Side-chain replacements in a minibinder against Streptococcus cingulin

Target, a Streptococcus protein annotated as cingulin, or possibly one domain of it: MTERTLSDIESDERLLKEKLESSQAYKRKLQTLKDDIMELQLDFLHSLKLGDAYLTEPYEFEENNDFIQRVNNDAVLLEESYDKRLEKVSQEIVEHENALDNLYYERQVLNQKEKQEKGGKNGQS

Starting binder, 85 residues: DKEKREKFLKILPEELGKFAKGLLKYRDENNDDPDDDPDPDPDDDPDDEDLDKFFIRIIKQRAKYIMNKSGDDDPDIKKILKIVE

In silico complex, binder last:
């Protein structure tokens, strides 16, 4: 089993930082999409509710009201699906952060080990 | 009355078009998922497939409702349905 070098640790840090930044950017984009979609749901509901002013037959009002309830139900389910996805991405971010913390600790141990070796070499010539 | 009804029938396709664009944005963002390593069992990330299917079902249901009010041959609605397939 080969011991890890400082270069190995730095390579892993760079990869994890890239993954973390990408996951954070993805989370922000996904949150913006959720907010935009929920606003569109409210706008669509508002437009359907204007049907009281535009529709004339009793069966049209009943159909419109039934559809409004369906749109409301779909909006709740869609929001729940987005929130579940956001939670999954948040867990990925925490995992990347924890891995970076572990590499920081590993780097500190390696640096201390090198200081001890250099201190011992500063002996007799 | 006719003017009000035409306004109503015009608003709903426009709103559906915006919603369909939301699906296309979602598909673009999913193609660039930065942690795209599959679990050891690759058949089972139902969140992505379920959300895409749910978007499509919502768009189709709303399209059917609007076309029932305006008539079956609404070219704006047919265009929307084509782009989400």
């Amino acid at each position: 089993m080969t011991e890890r070098t400082l270069s190995d640790i730095e390579s892993d840090e760079r990869l994890l930082k890239e993954k973390l930044e990408s996951s954070q950017a993805y989370k922000r984009k996904l949150q913006t999409l959720k907010d935009d979609i929920m606003e569109l749901q409210l706008d669509f509901l508002h437009s359907l509710k204007l049907g009281d002013a535009y529709l004339t037959e009793p069966y049209e009002f009943e159909e419109n009201n039934d559809f409004i309830q369906r749109v409301n139900n779909d909006a709740v389910l869609l929001e729940e699906s987005y929130d579940k996805r956001l939670e999954k991405v948040s867990q990925e971010i925490v995992e990347h952060e924890n891995a970076l913390d572990n590499l920081y600790y590993e780097r500190q141990v390696l640096n201390q080990k090198e200081k001890q070796e250099k201190g011992g070499k500063n002996g007799q010539s | 009355d006719k003017e009000k009804r035409e306004k109503f029938l015009k608003i709903l396709p426009e709103e559906l078009g915006k919603f369909a664009k939301g699906l296309l944005k979602y598909r673009d963002e999913n193609n660039d998922d930065p942690d795209d390593d599959p679990d050891p069992d690759p058949d089972d990330d139902p969140d992505d497939e379920d959300l895409d299917k749910f978007f499509i079902r919502i768009i189709k249901q709303r399209a059917k409702y609007i076309m029932n009010k305006s008539g079956d041959d609404d070219p704006d609605i047919k265009k929307i349905l084509k782009i989400v397939e």

The site is a helical surface on which target I37, F44, L48, F67 and L78 offer hydrophobic contact, with basic K84, R85 and K88 at one end and acidic E60 and E63 at the other. The binder meets it with two helices and their connecting loop. All structures and binding outcomes here are computed rather than measured. Each design alters the binder and is compared with the working design, the best so far.

R62V+Y65F appears strongly detrimental to predicted binding. Binder R62 hydrogen-bonds to target Q41 beside F44, F67 and V71, and binder Y65 to target N64. Neither new side chain can form these bonds, which may explain why no reliable complex emerges.

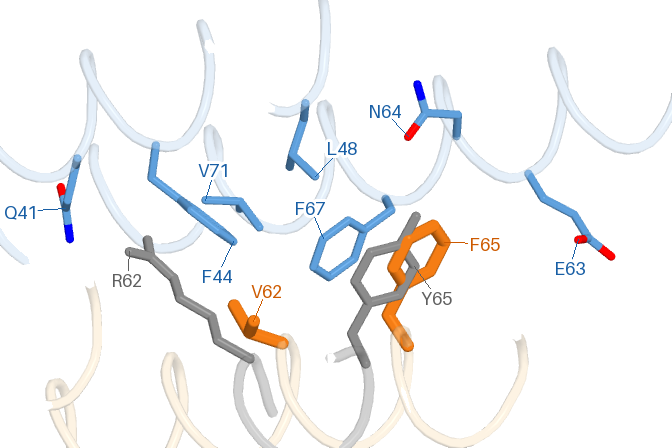
R62V+Y65F near target Q41, F44, N64 and F67, with old side chains gray, new ones orange and target residues blue, as in all close-ups. These views use one predicted model apiece and draw its polar contacts as dashes; the text goes by what most predictions agree on, which may be fewer bonds.

After L12M+K25Q, modelled binding deteriorates sharply, and the binder's placement becomes uncertain. Binder L12 rests against target F44, S47 and L48, and binder K25 against target L33. Flexible methionine may fill the first patch less snugly, though either replacement could be responsible.

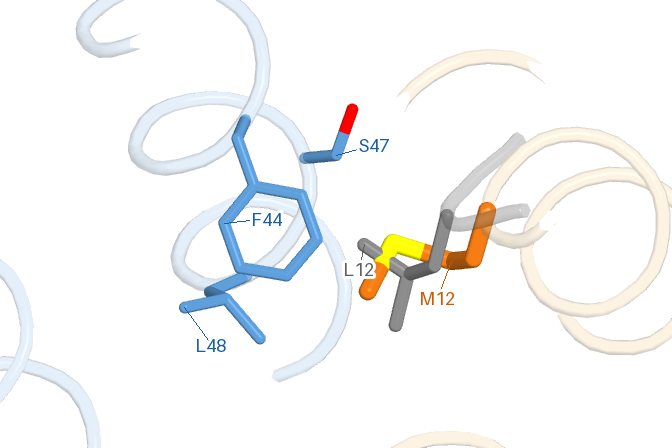
L12M with target F44, S47 and L48.

Under F8Y+D48I, the interaction is predicted to be strongly disfavoured. Binder F8, which covers target S47, L48, G51 and Y54, gains a hydroxyl, while binder D48 gives up the charge that pairs with target R85. Without a trustworthy pose, the cause remains open.

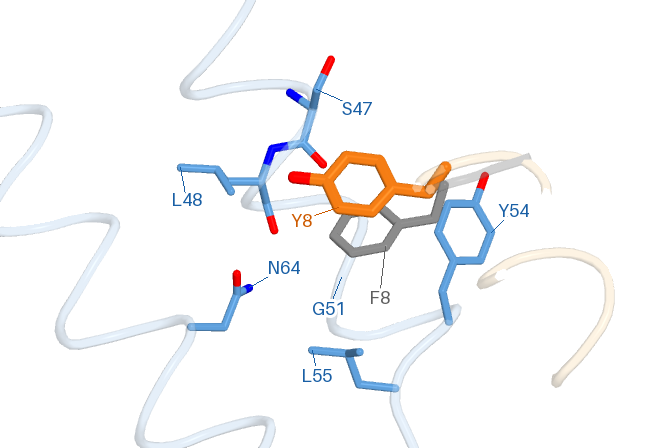
F8Y, laid onto the earlier design's pose, with target S47, L48, G51 and Y54.

With Y65L+N68A, computed binding declines relative to the working design. Leucine at binder position 65 reaches target F67 and R70 but loses tyrosine's contact with L48 and hydrogen bond to N64. Binder N68 only grazes target E63, so the missing tyrosine is the likelier cause.

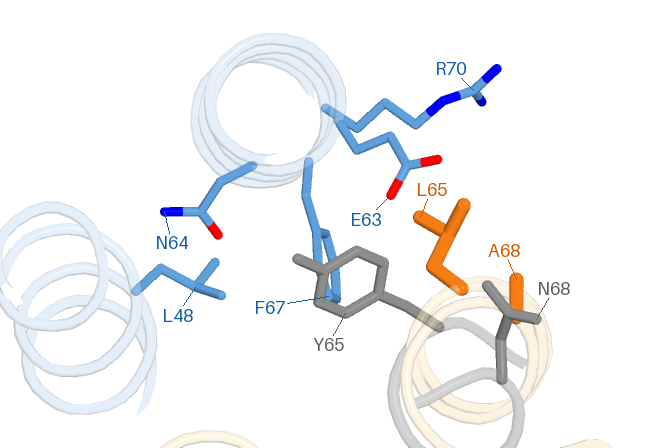
Y65L+N68A with target L48, E63, N64, F67 and R70.

K7R+Q61N appears inconsequential for predicted binding and is not retained. Binder position 7 has no persistent target contact with either side chain, and shortening position 61 merely trims glancing contacts with target R70 and D74.

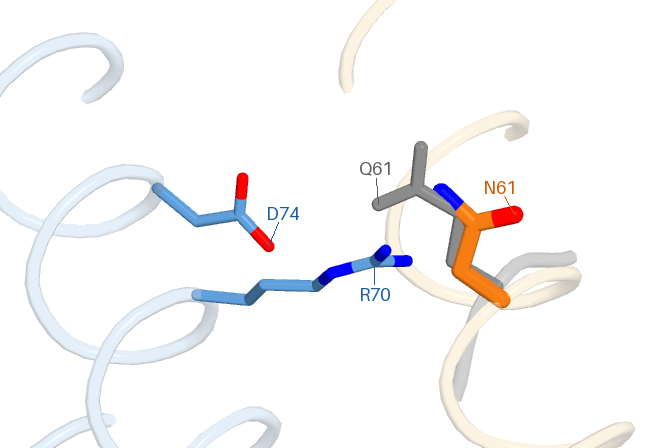
Q61N with target R70 and D74.

Predicted binding improves after D44Q+F54L, and this becomes the working design. Leucine at binder position 54 keeps target L77 and L78 while withdrawing from acidic D74, so a smaller aliphatic group may suit this patch. Binder Q44 comes just within reach of target K88, and its share of the gain is unknown.

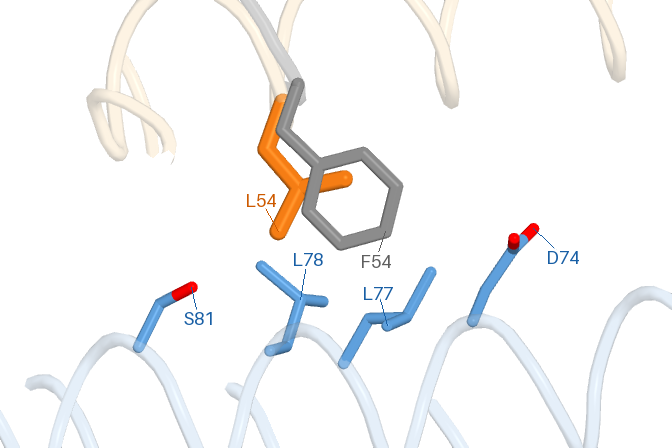
F54L with target D74, L77, L78 and S81.

Under N30H+R62Y, the modelled interaction is disfavoured. Tyrosine at binder position 62 preserves arginine's contacts and adds a hydrogen bond to target D74. Histidine at position 30, however, only leans on target Y26, whereas asparagine hydrogen-bonds to it and to target R85. That loss may outweigh the new bond.

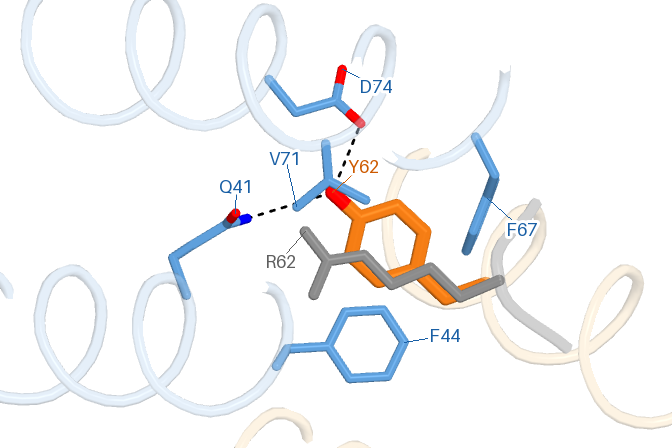
R62Y with target Q41, F44, F67, V71 and D74.

For E15Y+I58H, computed binding falls steeply and no dependable pose is found. Tyrosine removes the like-charge pairing of binder E15 with target D43, but adds bulk beside target F44. Histidine puts a polar ring where binder I58 meets target D74 and L78. Either could disturb the fit.

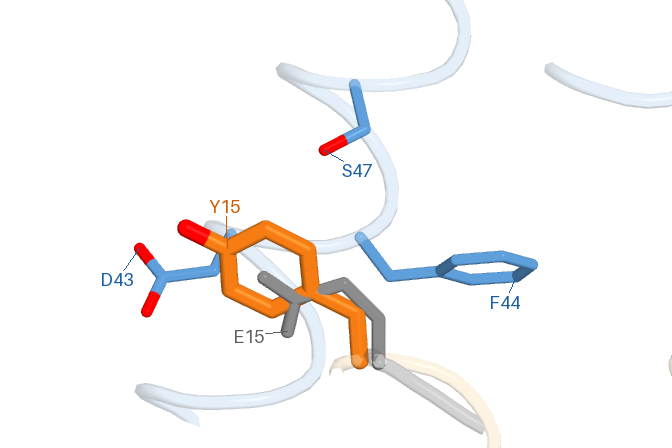
E15Y with target D43, F44 and S47.

F8Y+D48I, now made alongside Q44 and L54, appears beneficial to predicted binding and is carried forward. Binder Y8 stays against target G51 and Y54 but leaves L48. Binder I48 trades aspartate's salt bridge, here with target K88, for contact with target R85, whose long stem can accommodate a nonpolar neighbour. The contacts do not explain the reversal, but the same pair evidently fares differently on different backgrounds.

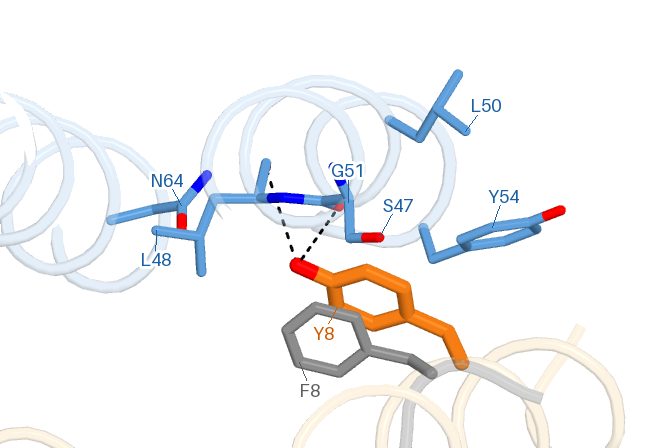
F8Y with target S47, L48, G51 and Y54.

Modelled binding deteriorates greatly after I58N+Q61W, leaving no credible complex. Asparagine takes away binder I58's hydrophobic contact with target L78, and tryptophan adds a large ring near target R70 and D74. This second polar replacement at position 58 suggests a need for nonpolar character, although neither is tested alone.

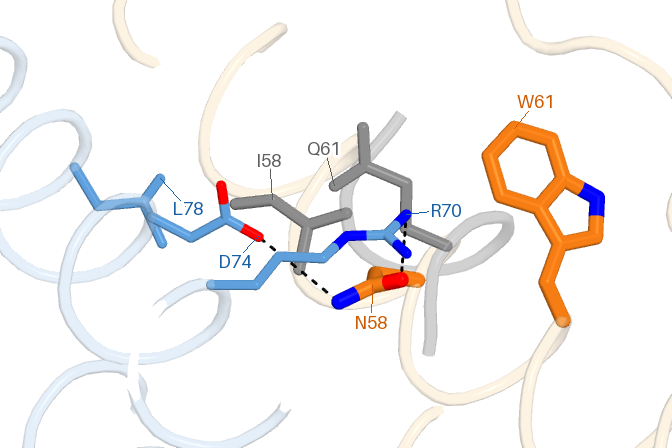
I58N+Q61W with target R70, D74 and L78.

Under F19M+D47E, the interaction is expected to be disfavoured. Binder M19 turns toward target L40 and F44, abandoning phenylalanine's contact with L78, and binder E47 no longer holds target K84. Binder Y26 and N30 also lose contacts with target R85, suggesting a loosening at that end of the site.

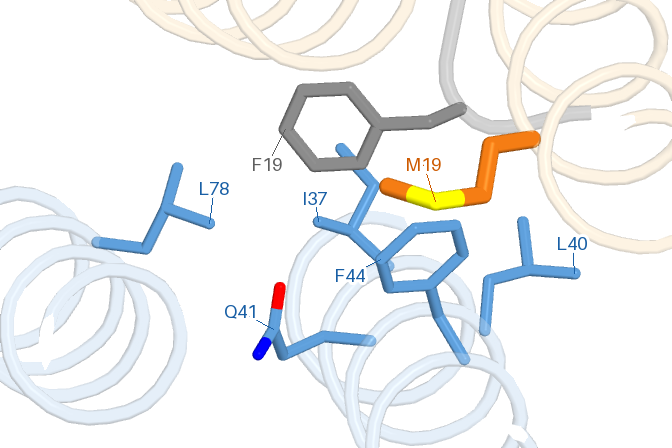
F19M with target I37, L40, F44 and L78.

With D50E+R62E, computed binding improves, and both replacements enter the working design. Binder D50 only brushes target S81, whereas the longer glutamate forms a salt bridge with target K84. Binder E62 keeps the hydrogen bond to target Q41 and contact with F44 and F67, though not V71. At target R85, a salt bridge from binder D45 replaces the hydrogen bonds from binder Y26 and N30. Better charge pairing plausibly contributes.

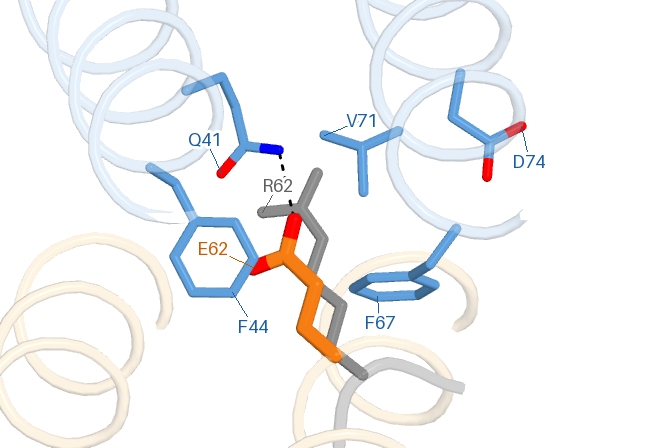
R62E with target Q41, F44, F67 and V71.

K4Q+E62R appears detrimental to predicted binding. Both positions keep their partners: target Y54 for position 4, and target Q41, F44 and F67 for position 62. The cost may lie elsewhere, since binder R5 loses its hydrogen bond to the target Y54 backbone, and binder E15 loses one to target S47 while approaching like-charged D43.

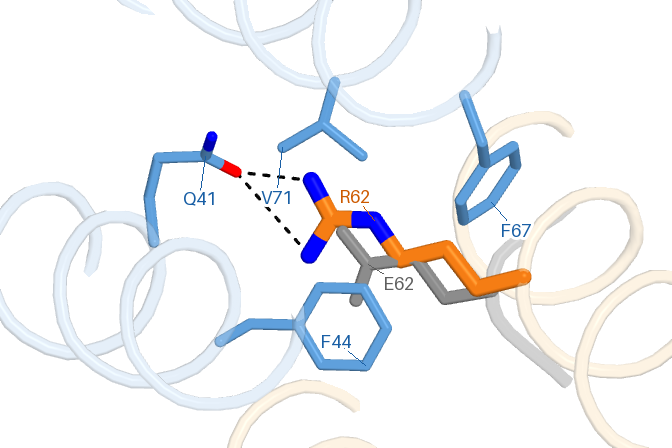
E62R with target Q41, F44 and F67.

After L12V+F19M, modelled binding deteriorates markedly and the binder shifts. Binder V12 still reaches target F44 and L48, but binder M19 exchanges target I37 and L78 for L40 and F44. The hydrogen bonds from binder R5 and E15 also go, suggesting that the smaller side chains seat the first helix differently.

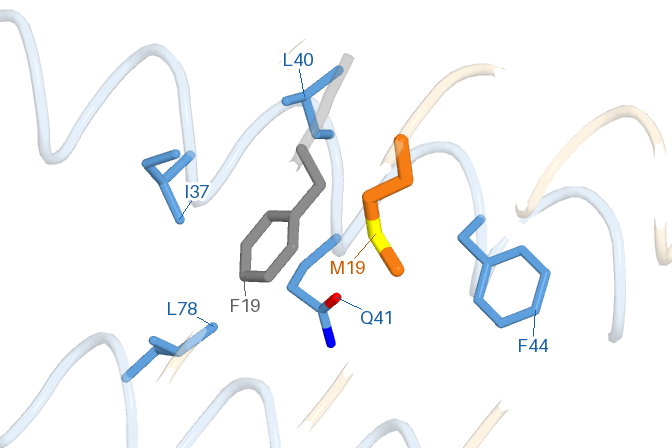
F19M with target I37, L40, F44 and L78.

Under F19M+D52L, the predicted interaction is disfavoured, again with a displaced pose. Binder L52 only skims target L33, I37 and Y82, where aspartate has no steady partner. Binder M19 once more misses target I37 and L78, which suggests that phenylalanine's rigid ring spans them better.

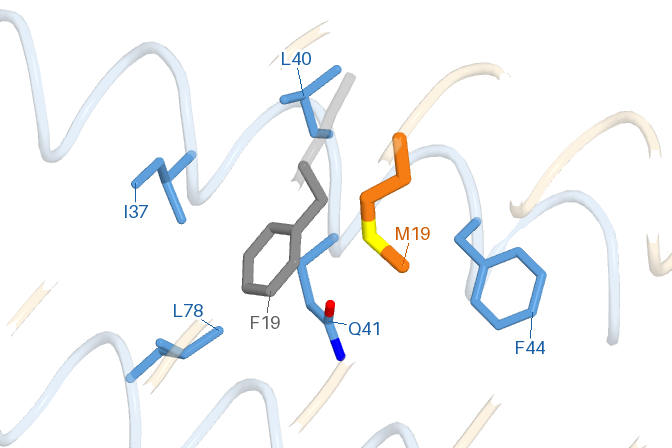
F19M with target I37, Q41, F44 and L78.

For D47E+F55A, computed binding drops far below that of the working design. Binder E47 keeps the salt bridge to target K88 while moving from K84 to R85. Binder F55 lies against target I37, L78 and Y82, but alanine scarcely reaches L78 alone. The vacated hydrophobic space probably accounts for much of the loss.

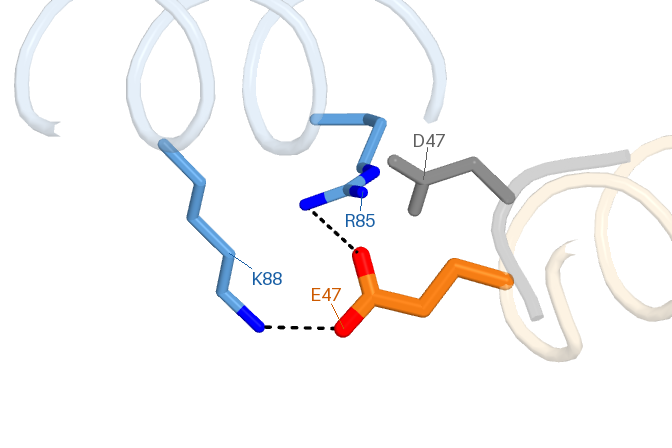
D47E, with the old binder laid onto the new pose, beside target R85 and K88.

L54Y+E62Q appears highly detrimental to predicted binding, and no convincing pose results. Tyrosine returns an aromatic ring, now with a hydroxyl, to the patch at target L77 and L78. Glutamine could in principle still hydrogen-bond to target Q41, so position 54 is the more suspect, though the effects cannot be separated.

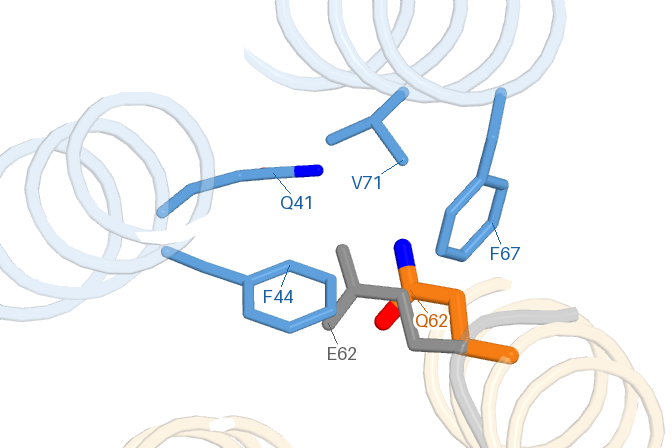
E62Q with target Q41, F44 and F67.

Modelled binding deteriorates after D47E+E62R. Locally little is lost: binder E47 keeps its salt bridge to target K88 and adds R85, while binder R62 regains target V71. As with the earlier return to arginine, however, binder R5 and E15 lose their hydrogen bonds to target Y54 and S47, which may matter more.

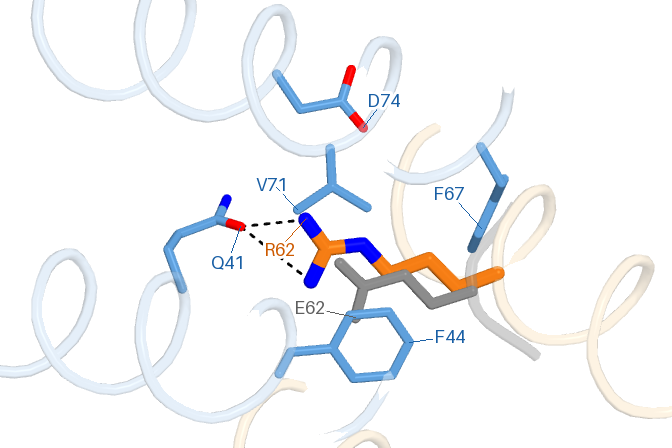
E62R with target Q41, F44, F67 and V71.

The best design overall carries F8Y+D44Q+D48I+D50E+F54L+R62E. It has a confidently modelled interface and is predicted to bind far better than the starting binder.

Final binder: DKEKREKYLKILPEELGKFAKGLLKYRDENNDDPDDDPDPDPDQDPDIEELDKLFIRIIKQEAKYIMNKSGDDDPDIKKILKIVE

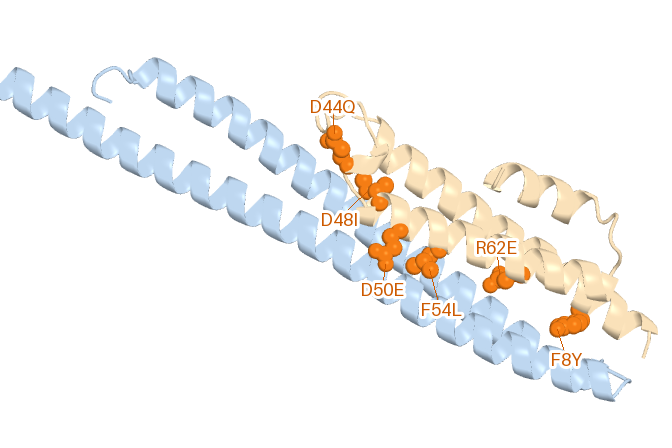
The whole final complex, with the target pale blue, the binder pale orange and side chains that differ from the start as orange spheres.

Because every replacement comes in a pair, preferences at single positions are inferences. The predictions favour a hydrophobic centre, with binder F19 and F55 against target I37 and L78, L12 against target F44 and L48, and aliphatic L54 and I58 beside target L78. Around it they favour side chains that both cover surface and hydrogen-bond: binder E62 to target Q41, Y65 to target N64, and E15 to target S47. At the basic end, acidic binder D45, D47 and E50 pair with target R85, K88 and K84, respectively, with nonpolar I48 alongside. At the acidic end, binder R5 and K69 pair with target E60 and E63, while binder Y8 rests on target Y54.

The predictions disfavour designs with methionine at binder position 19, alanine at 55, a polar residue at 58, tyrosine at 54, glutamate at 47, or the loss of L12 or Y65. They also argue against restoring arginine at 62, and against accepting a new local contact at the expense of hydrogen bonds elsewhere in the interface.